An exposed strand offers backbone hydrogen bonds to any strand that lines up beside it, so a binder that pairs there must get its specificity from side chains. RecX, a regulatory protein from Haemophilus influenzae, poses this problem at its C-terminus, where a mostly polar tail lies beside helices bearing both greasy and charged groups. A partner has to accommodate backbone, hydrophobic surface and charge at once.

The target sequence is: MSSLAFNYIVNLLSRREYSEFELRNKMQEKNFSEEEIDDALSLCQAKNWQSDRRFSENYLNSRSQKGCGVGRIRQELRQLKGVSSDIIDEVLMESEIDWYEMAENLLRKKFPNYNEQQTSKMKQKIWQYMLSHGFRSDEFADLIGQNQSEWD

The starting binder, an 87-residue miniprotein, is: SILEELKRQLKELKKKYENKPDEFRKELNKFLDEFKKKYGKEADFEILKPFEVIDDDGNIIFEVALLMSNGNWLILKFKFLPPELRQ

A model of the two together, with the target as the first chain:
């Protein structure tokens, strides 16, 4: 095992949590071989110094506090951070985040008068804003009008 | 009514693209744009941009939100099975 590869990854992990995908990319940029990368990552994972689950738990908590809904966080973990869907599902299932409360907090912060009478134009603006932040309609729709759903 | 015609045409669109959510997405957006051009000034509701989500079981859910004249929402939902069950 290359001590240079191991020292590099340990230095990164001393600063913050990383996903495995992020570390592989950084090590590939430094021209370490796939064998060197695999060996260094396996050792860090055996020592529990790197964990996609722990990374995902921290990411979920940080992003939700910044007003991101579950849909956007799931997409970011999968597509930007390379975390497996199984880990994402487990982290979300075990999470105690109240997404309805998070939606209301974002609404209150961004649209402080949301619970007062709103124009049709303002209601549409709020609706699109909340969806673009990854919230589901059932998490916020009742805050800006009564809602009914019809399945087809 | 215009609302019932919208629902009827959306049902037919879903049936046409059963198990083809990527094609449904494209055709849904095209259909809603054309429907708004034809009926938008006469309808007593607003049609918002459709949105899709993944539910807890992995299904793709398309939502067409209608803002009714009384200020309430009607949300039309269309479910597509998880990718492993689609052909």
């Amino acid at each position: 095992m290359s001590s240079l590869a191991f020292n590099y990854i340990v230095n990164l992990l001393s600063r913050r949590e990383y996903s495995e995908f992020e570390l592989r990319n950084k090590m590939q940029e430094k021209n370490f071989s796939e064998e060197e990368i695999d060996d260094a990552l396996s050792l860090c994972q055996a020592k529990n110094w790197q964990s996609d689950r722990r990374f995902s738990e921290n990411y979920l908590n940080s992003r939700s506090q910044k007003g991101c809904g579950v849909g956007r966080i799931r997409q970011e973990l999968r597509q930007l951070k390379g975390v497996s869907s199984d880990i994402i599902d487990e982290v979300l299932m075990e999470s105690e985040i109240d997404w309805y409360e998070m939606a209301e907090n974002l609404l209150r912060k961004k649209f402080p008068n949301y619970n007062e009478q709103q124009t049709s134009k303002m209601k549409q603006k709020i609706w699109q804003y909340m969806l673009s932040h990854g919230f589901r309609s059932d998490e916020f729709a009742d805050l800006i009008g009564q809602n009914q759903s019809e399945w087809d | 009514s215009i609302l019932e015609e919208l629902k009827r045409q959306l049902k037919e669109l879903k049936k046409k693209y059963e198990n083809k959510p990527d094609e449904f997405r494209k055709e849904l957006n095209k259909f809603l744009d054309e429907f708004k051009k034809k009926y938008g000034k006469e309808a007593d509701f607003e049609i918002l941009k459709p949105f899709e989500v993944i539910d807890d079981d992995g299904n793709i859910i398309f939502e067409v939100a209608l803002l009714m004249s009384n200020g309430n929402w009607l949300i039309l939902k269309f479910k597509f099975l998880p990718p492993e069950l689609r052909q």

Every structure and outcome here reflects how a prediction model sees the interface, and none is a laboratory measurement.

At the start, the binder's fourth strand pairs with the target's tail through the backbones of W73, I75 and K77. Binder L48, A65, W73 and I75 gather around target W127, while binder K7 and D56 form salt bridges with target E150 and R136, respectively. Each design is made from the best one so far, called the incumbent, and all changes are to the binder.

The K49N variant is predicted to be a far weaker binder than the incumbent. Binder K49 sits in a loop and only grazes target Q128, yet with asparagine there the binder cannot be placed reliably. So faint a contact does not explain the loss, which may have more to do with the loop's shape.

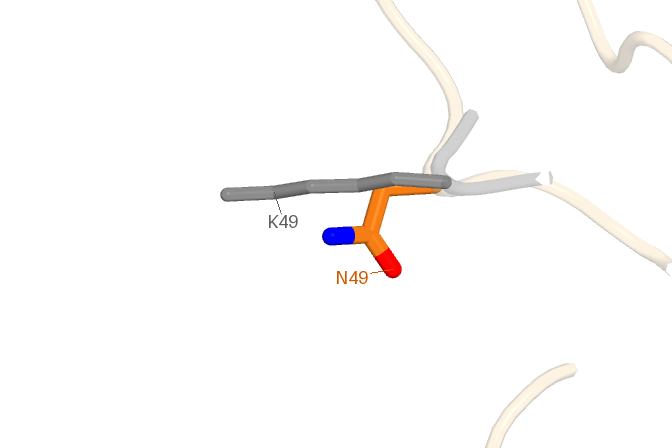
The K49N change, with the old side chain gray and the new one orange; target residues, blue in close-ups, are too distant to appear here. The close-ups each come from a single predicted structure, whose polar contacts are dashed; the text follows the consensus of the predictions, so the two can differ.

Versus the incumbent, E46T+K79P+P83E is predicted to bind worse. Threonine on the first strand still rests against target Q124, and proline on the fourth keeps the lysine's contact with target W151. Loop position 83, previously without a lasting contact, now brushes target R78. Binder I54 gains a backbone hydrogen bond to target R136, while binder W73 loses its bond to the backbone of target I144. That loss may contribute, but it cannot be traced to one change.

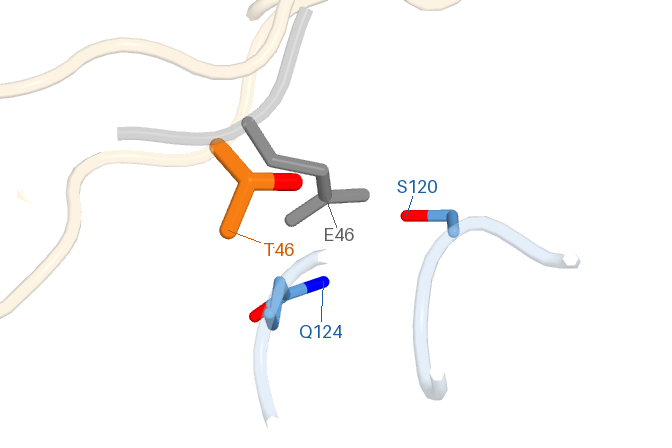
The E46T change beside target S120 and Q124.

Once K7R+K49A+W73F is introduced, the modelled binding becomes weaker. Arginine on the first helix keeps the bridge to target E150, and A49 only skims the target. Phenylalanine preserves the strand pairing and reaches target A141, but it loses target K123 and lacks the ring NH that tryptophan donates to the backbone of target I144. Binder F51 gains packing, whereas binder E46 and I75 lose some. The smaller ring is a plausible cause, though it is not tested alone.

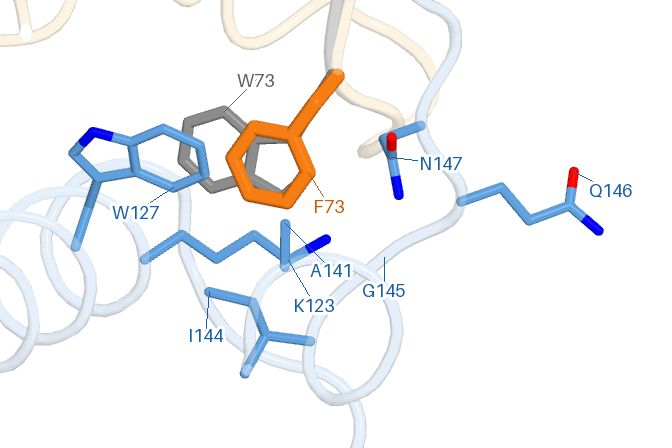
The W73F change among target K123, W127, A141 and I144 through N147.

The K11Y variant is predicted to be about the same as the incumbent in binding, and is not kept. On the first helix, K11 lies against target D152, which tyrosine hardly reaches. Binder K14 now forms a salt bridge with that aspartate, so a neighbouring lysine may be compensating.

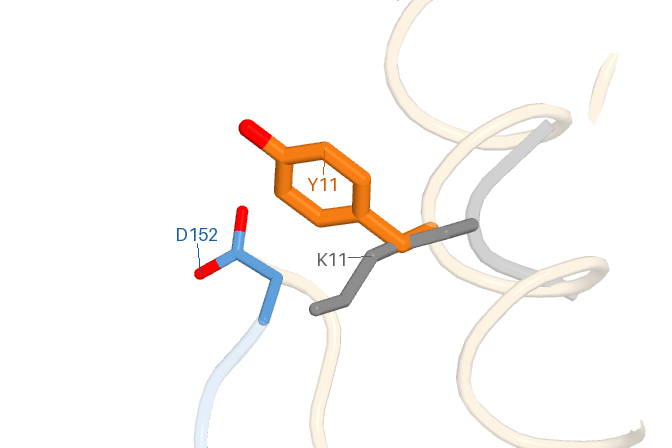
The K11Y change near target D152.

Versus the incumbent, Q9R+A65G+S69K+K79P is expected to bind far worse. Beforehand, binder A65 on the third strand touches target W127 and binder K79 touches target W151, while helix residue Q9 and loop residue S69 have no stable partner. Afterwards there is no trustworthy arrangement to inspect. Glycine and proline can both destabilize a sheet, but their effects cannot be separated from those of the two new positive side chains.

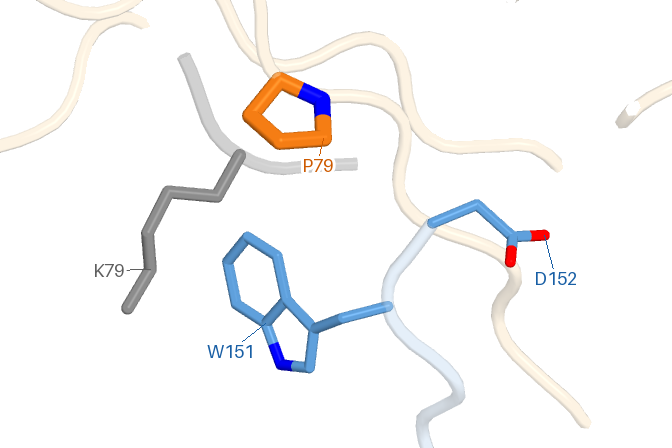
The K79P change with target W151 and D152.

Once L48S is introduced, the design becomes a far weaker binder in the prediction. Leucine on the first strand lies against target Q124 and W127, and with serine the model finds no convincing complex. Because this change comes alone, the position clearly matters. A small hydroxyl side chain probably cannot cover the tryptophan as a branched hydrocarbon does.

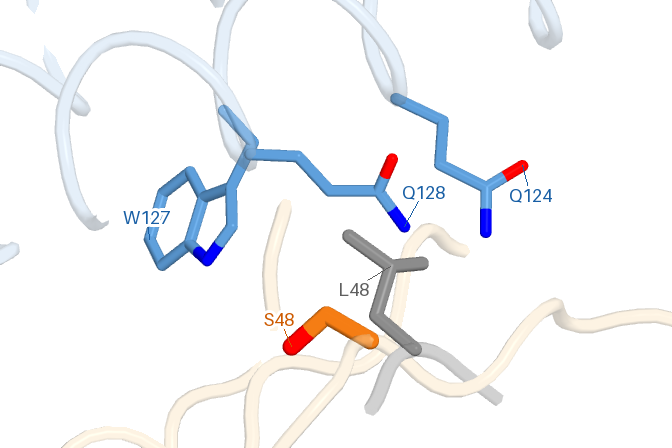
The L48S change facing target Q124, W127 and Q128.

The E46T+V53H+K79P+L81P variant is predicted to be a stronger binder, and it replaces the starting design as the incumbent. On the second strand, histidine settles against target R136, which valine scarcely reached. Binder T46 has less contact with target Q124 than the glutamate had, P79 stays on target W151, and loop position 81 remains out of steady contact. A flat ring can lie well against an arginine, making H53 an attractive explanation. However, this design differs from the earlier E46T+K79P+P83E at positions 81 and 83 as well, so the credit belongs to the set.

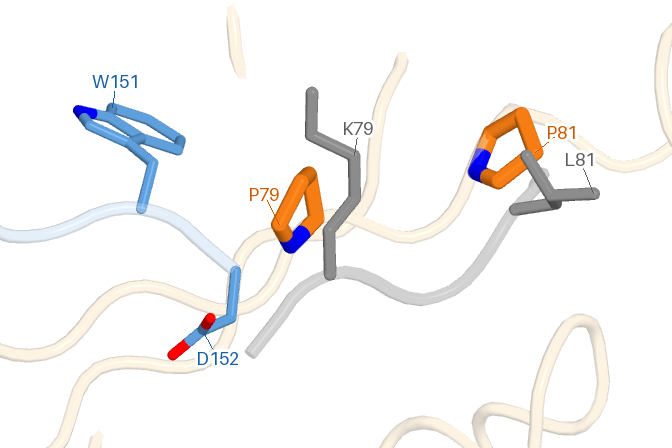
The K79P and L81P changes, shown with target W151 and D152.

Versus the new incumbent, I75V is computed to bind slightly better, and it is carried forward. Valine is one carbon smaller but retains the branching that suits a strand. It keeps the contact with target W127 and the backbone bonds to target Q148 and E150. Both it and binder W73 lose touch with target N147, while binder K77 gains a salt bridge to target D138. The trim may let the strand sit a little differently.

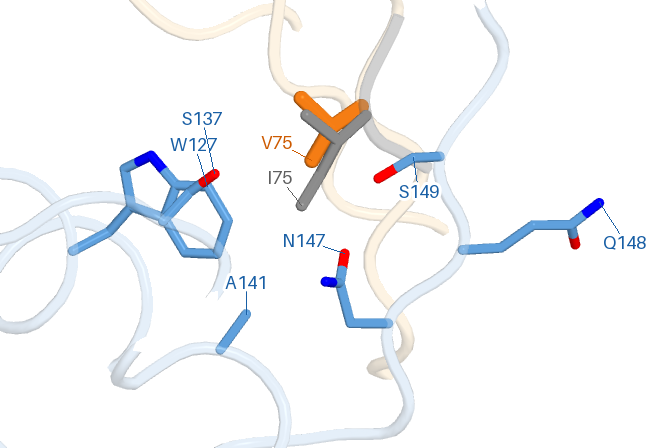
The I75V change amid target W127, S137, A141 and N147 through S149.

Once W73L is introduced, predicted binding becomes far weaker. Leucine keeps the backbone pairing and touches target A141 and I144, but gives up target K123, W127 and G145, along with the side-chain hydrogen bond to I144. Binder H53 and D56 also lose their hold on target R136, and new contacts from binder K14 and K49 evidently do not make up the difference. Together with the phenylalanine design, this suggests that the site favors tryptophan's breadth and its hydrogen bond donor.

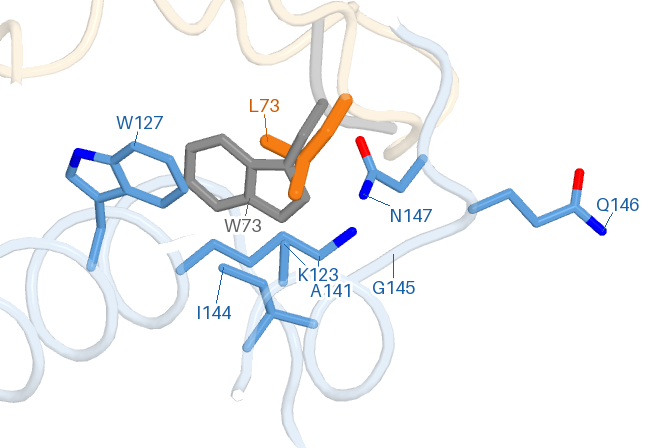
The W73L change surrounded by target K123, W127, A141 and I144 through N147.

The K11E+A65V+V75S+F78H variant is modelled as a far weaker binder than the incumbent. The binder shifts on the target. V65 still meets target W127, but S75 loses both that contact and its strand pairing, and positions 11 and 78 leave target D152. The salt bridges to target E150 and R136 also disappear. Serine removes hydrophobic surface and glutamate may repel the acidic tail, although neither effect is isolated.

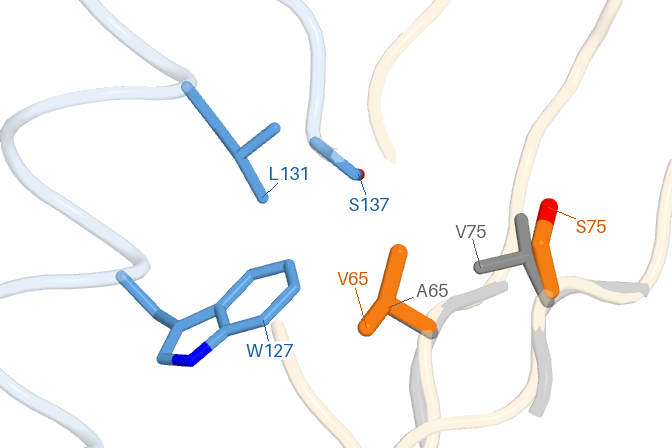
The V75S and A65V changes with target W127, L131 and S137, the old binder overlaid on the new pose.

Versus the incumbent, K7R is predicted to bind about equally well, so lysine stays. Both side chains form a salt bridge with target E150, and some added packing by binder I54 and W73 brings no clear benefit. Either positive residue seems adequate here, which also makes K7R an unlikely cause of the earlier decline with K49A and W73F.

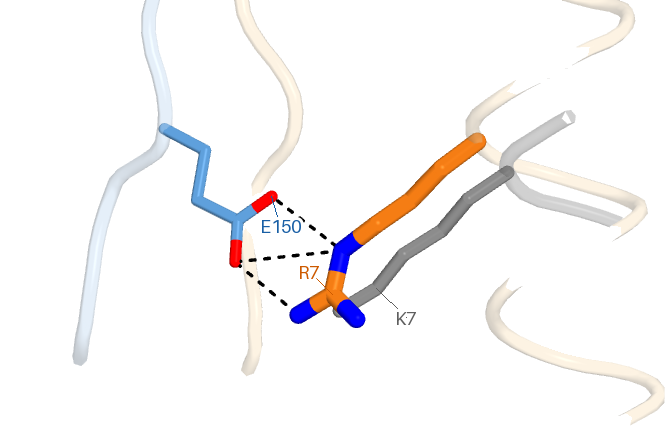
The K7R change opposite target E150.

Once K11H+I61L+L74Y is introduced, the binder is expected to become far weaker. In the incumbent, all three positions touch the target's tail: K11 meets D152, I61 on the third strand meets W151, and L74 on the fourth meets Q148 and E150. The variant has no dependable placement. Reshaping several contacts along one short segment may spoil the fit, but the responsible change is unknown.

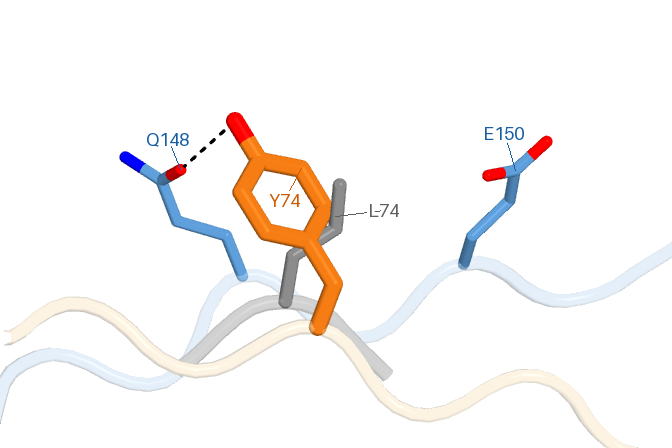
The L74Y change alongside target Q148 and E150.

The K7V+D56E+E63P+K77L variant is predicted to be a far weaker binder than the incumbent. Binder K7, D56 and K77 originally form salt bridges with target E150, R136 and D138, respectively, and binder E63 hydrogen bonds to target S137. The new complex is too uncertain to read contacts from. Losing two lysines near acidic residues could be costly, as could placing proline, which has no backbone NH, in the third strand.

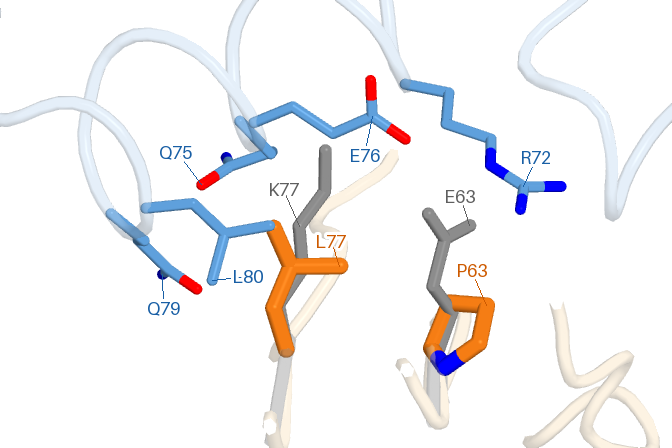
The K77L and E63P changes with target R72, Q75, E76, Q79 and L80, the old binder overlaid on the new pose.

Versus the incumbent, F51H+A65G+F80Y is computed to bind slightly better and is kept. Histidine on the second strand rests on target L131 as phenylalanine did, glycine retains little of alanine's contact with target W127, and position 80 has no steady partner before or after. Binder W73 adds a contact with target A141, while binder E63 comes close to the like-charged target D138. These mixed shifts do not clearly explain the small gain. They do accompany an accepted A65G, so that change is tolerable in this setting.

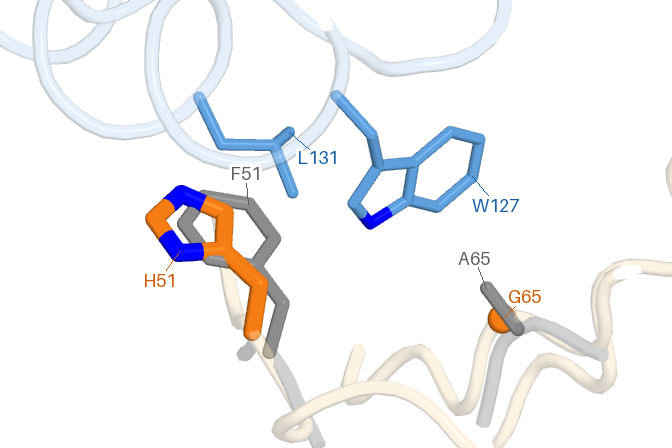
The F51H and A65G changes next to target W127 and L131.

This last design is the best overall, carrying E46T+F51H+V53H+A65G+I75V+K79P+F80Y+L81P. It is predicted to bind far better than the start, with a confidently modelled interface.

Its sequence is: SILEELKRQLKELKKKYENKPDEFRKELNKFLDEFKKKYGKEADFTILKPHEHIDDDGNIIFEVGLLMSNGNWLVLKFPYPPPELRQ

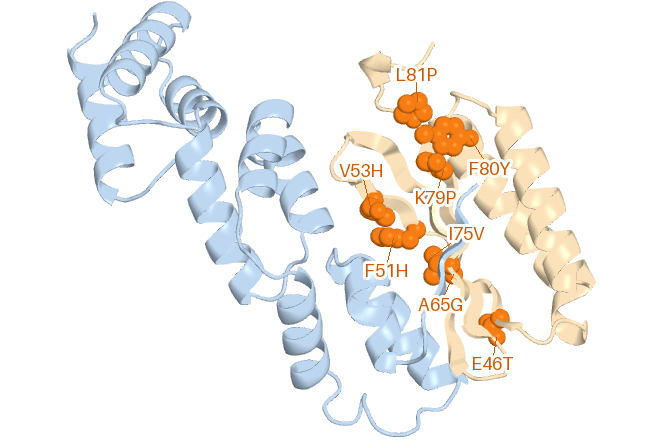
The whole final complex, with the target pale blue, the binder pale orange and side chains that differ from the start as orange spheres.

The predictions favor a binder that pairs with the RecX tail through the backbone at positions 73, 75 and 77, and covers target W127 with hydrophobic side chains. The firmest evidence, from single changes, supports leucine at 48 and tryptophan at 73, with valine slightly ahead of isoleucine at 75. Lysine and arginine serve alike at 7, opposite target E150.

Other preferences are less certain because they were never isolated. The best design places binder K77 by target D138, H53 against target R136, H51 on target L131, and I61 and P79 on target W151. The predictions argue against a small polar residue at 48 or a smaller side chain at 73 and, more tentatively, against serine at 75, making the surface facing the acidic tail less positive, or reshaping several tail contacts at once. Even a position with little contact deserves care, as asparagine at 49 is strongly disfavored.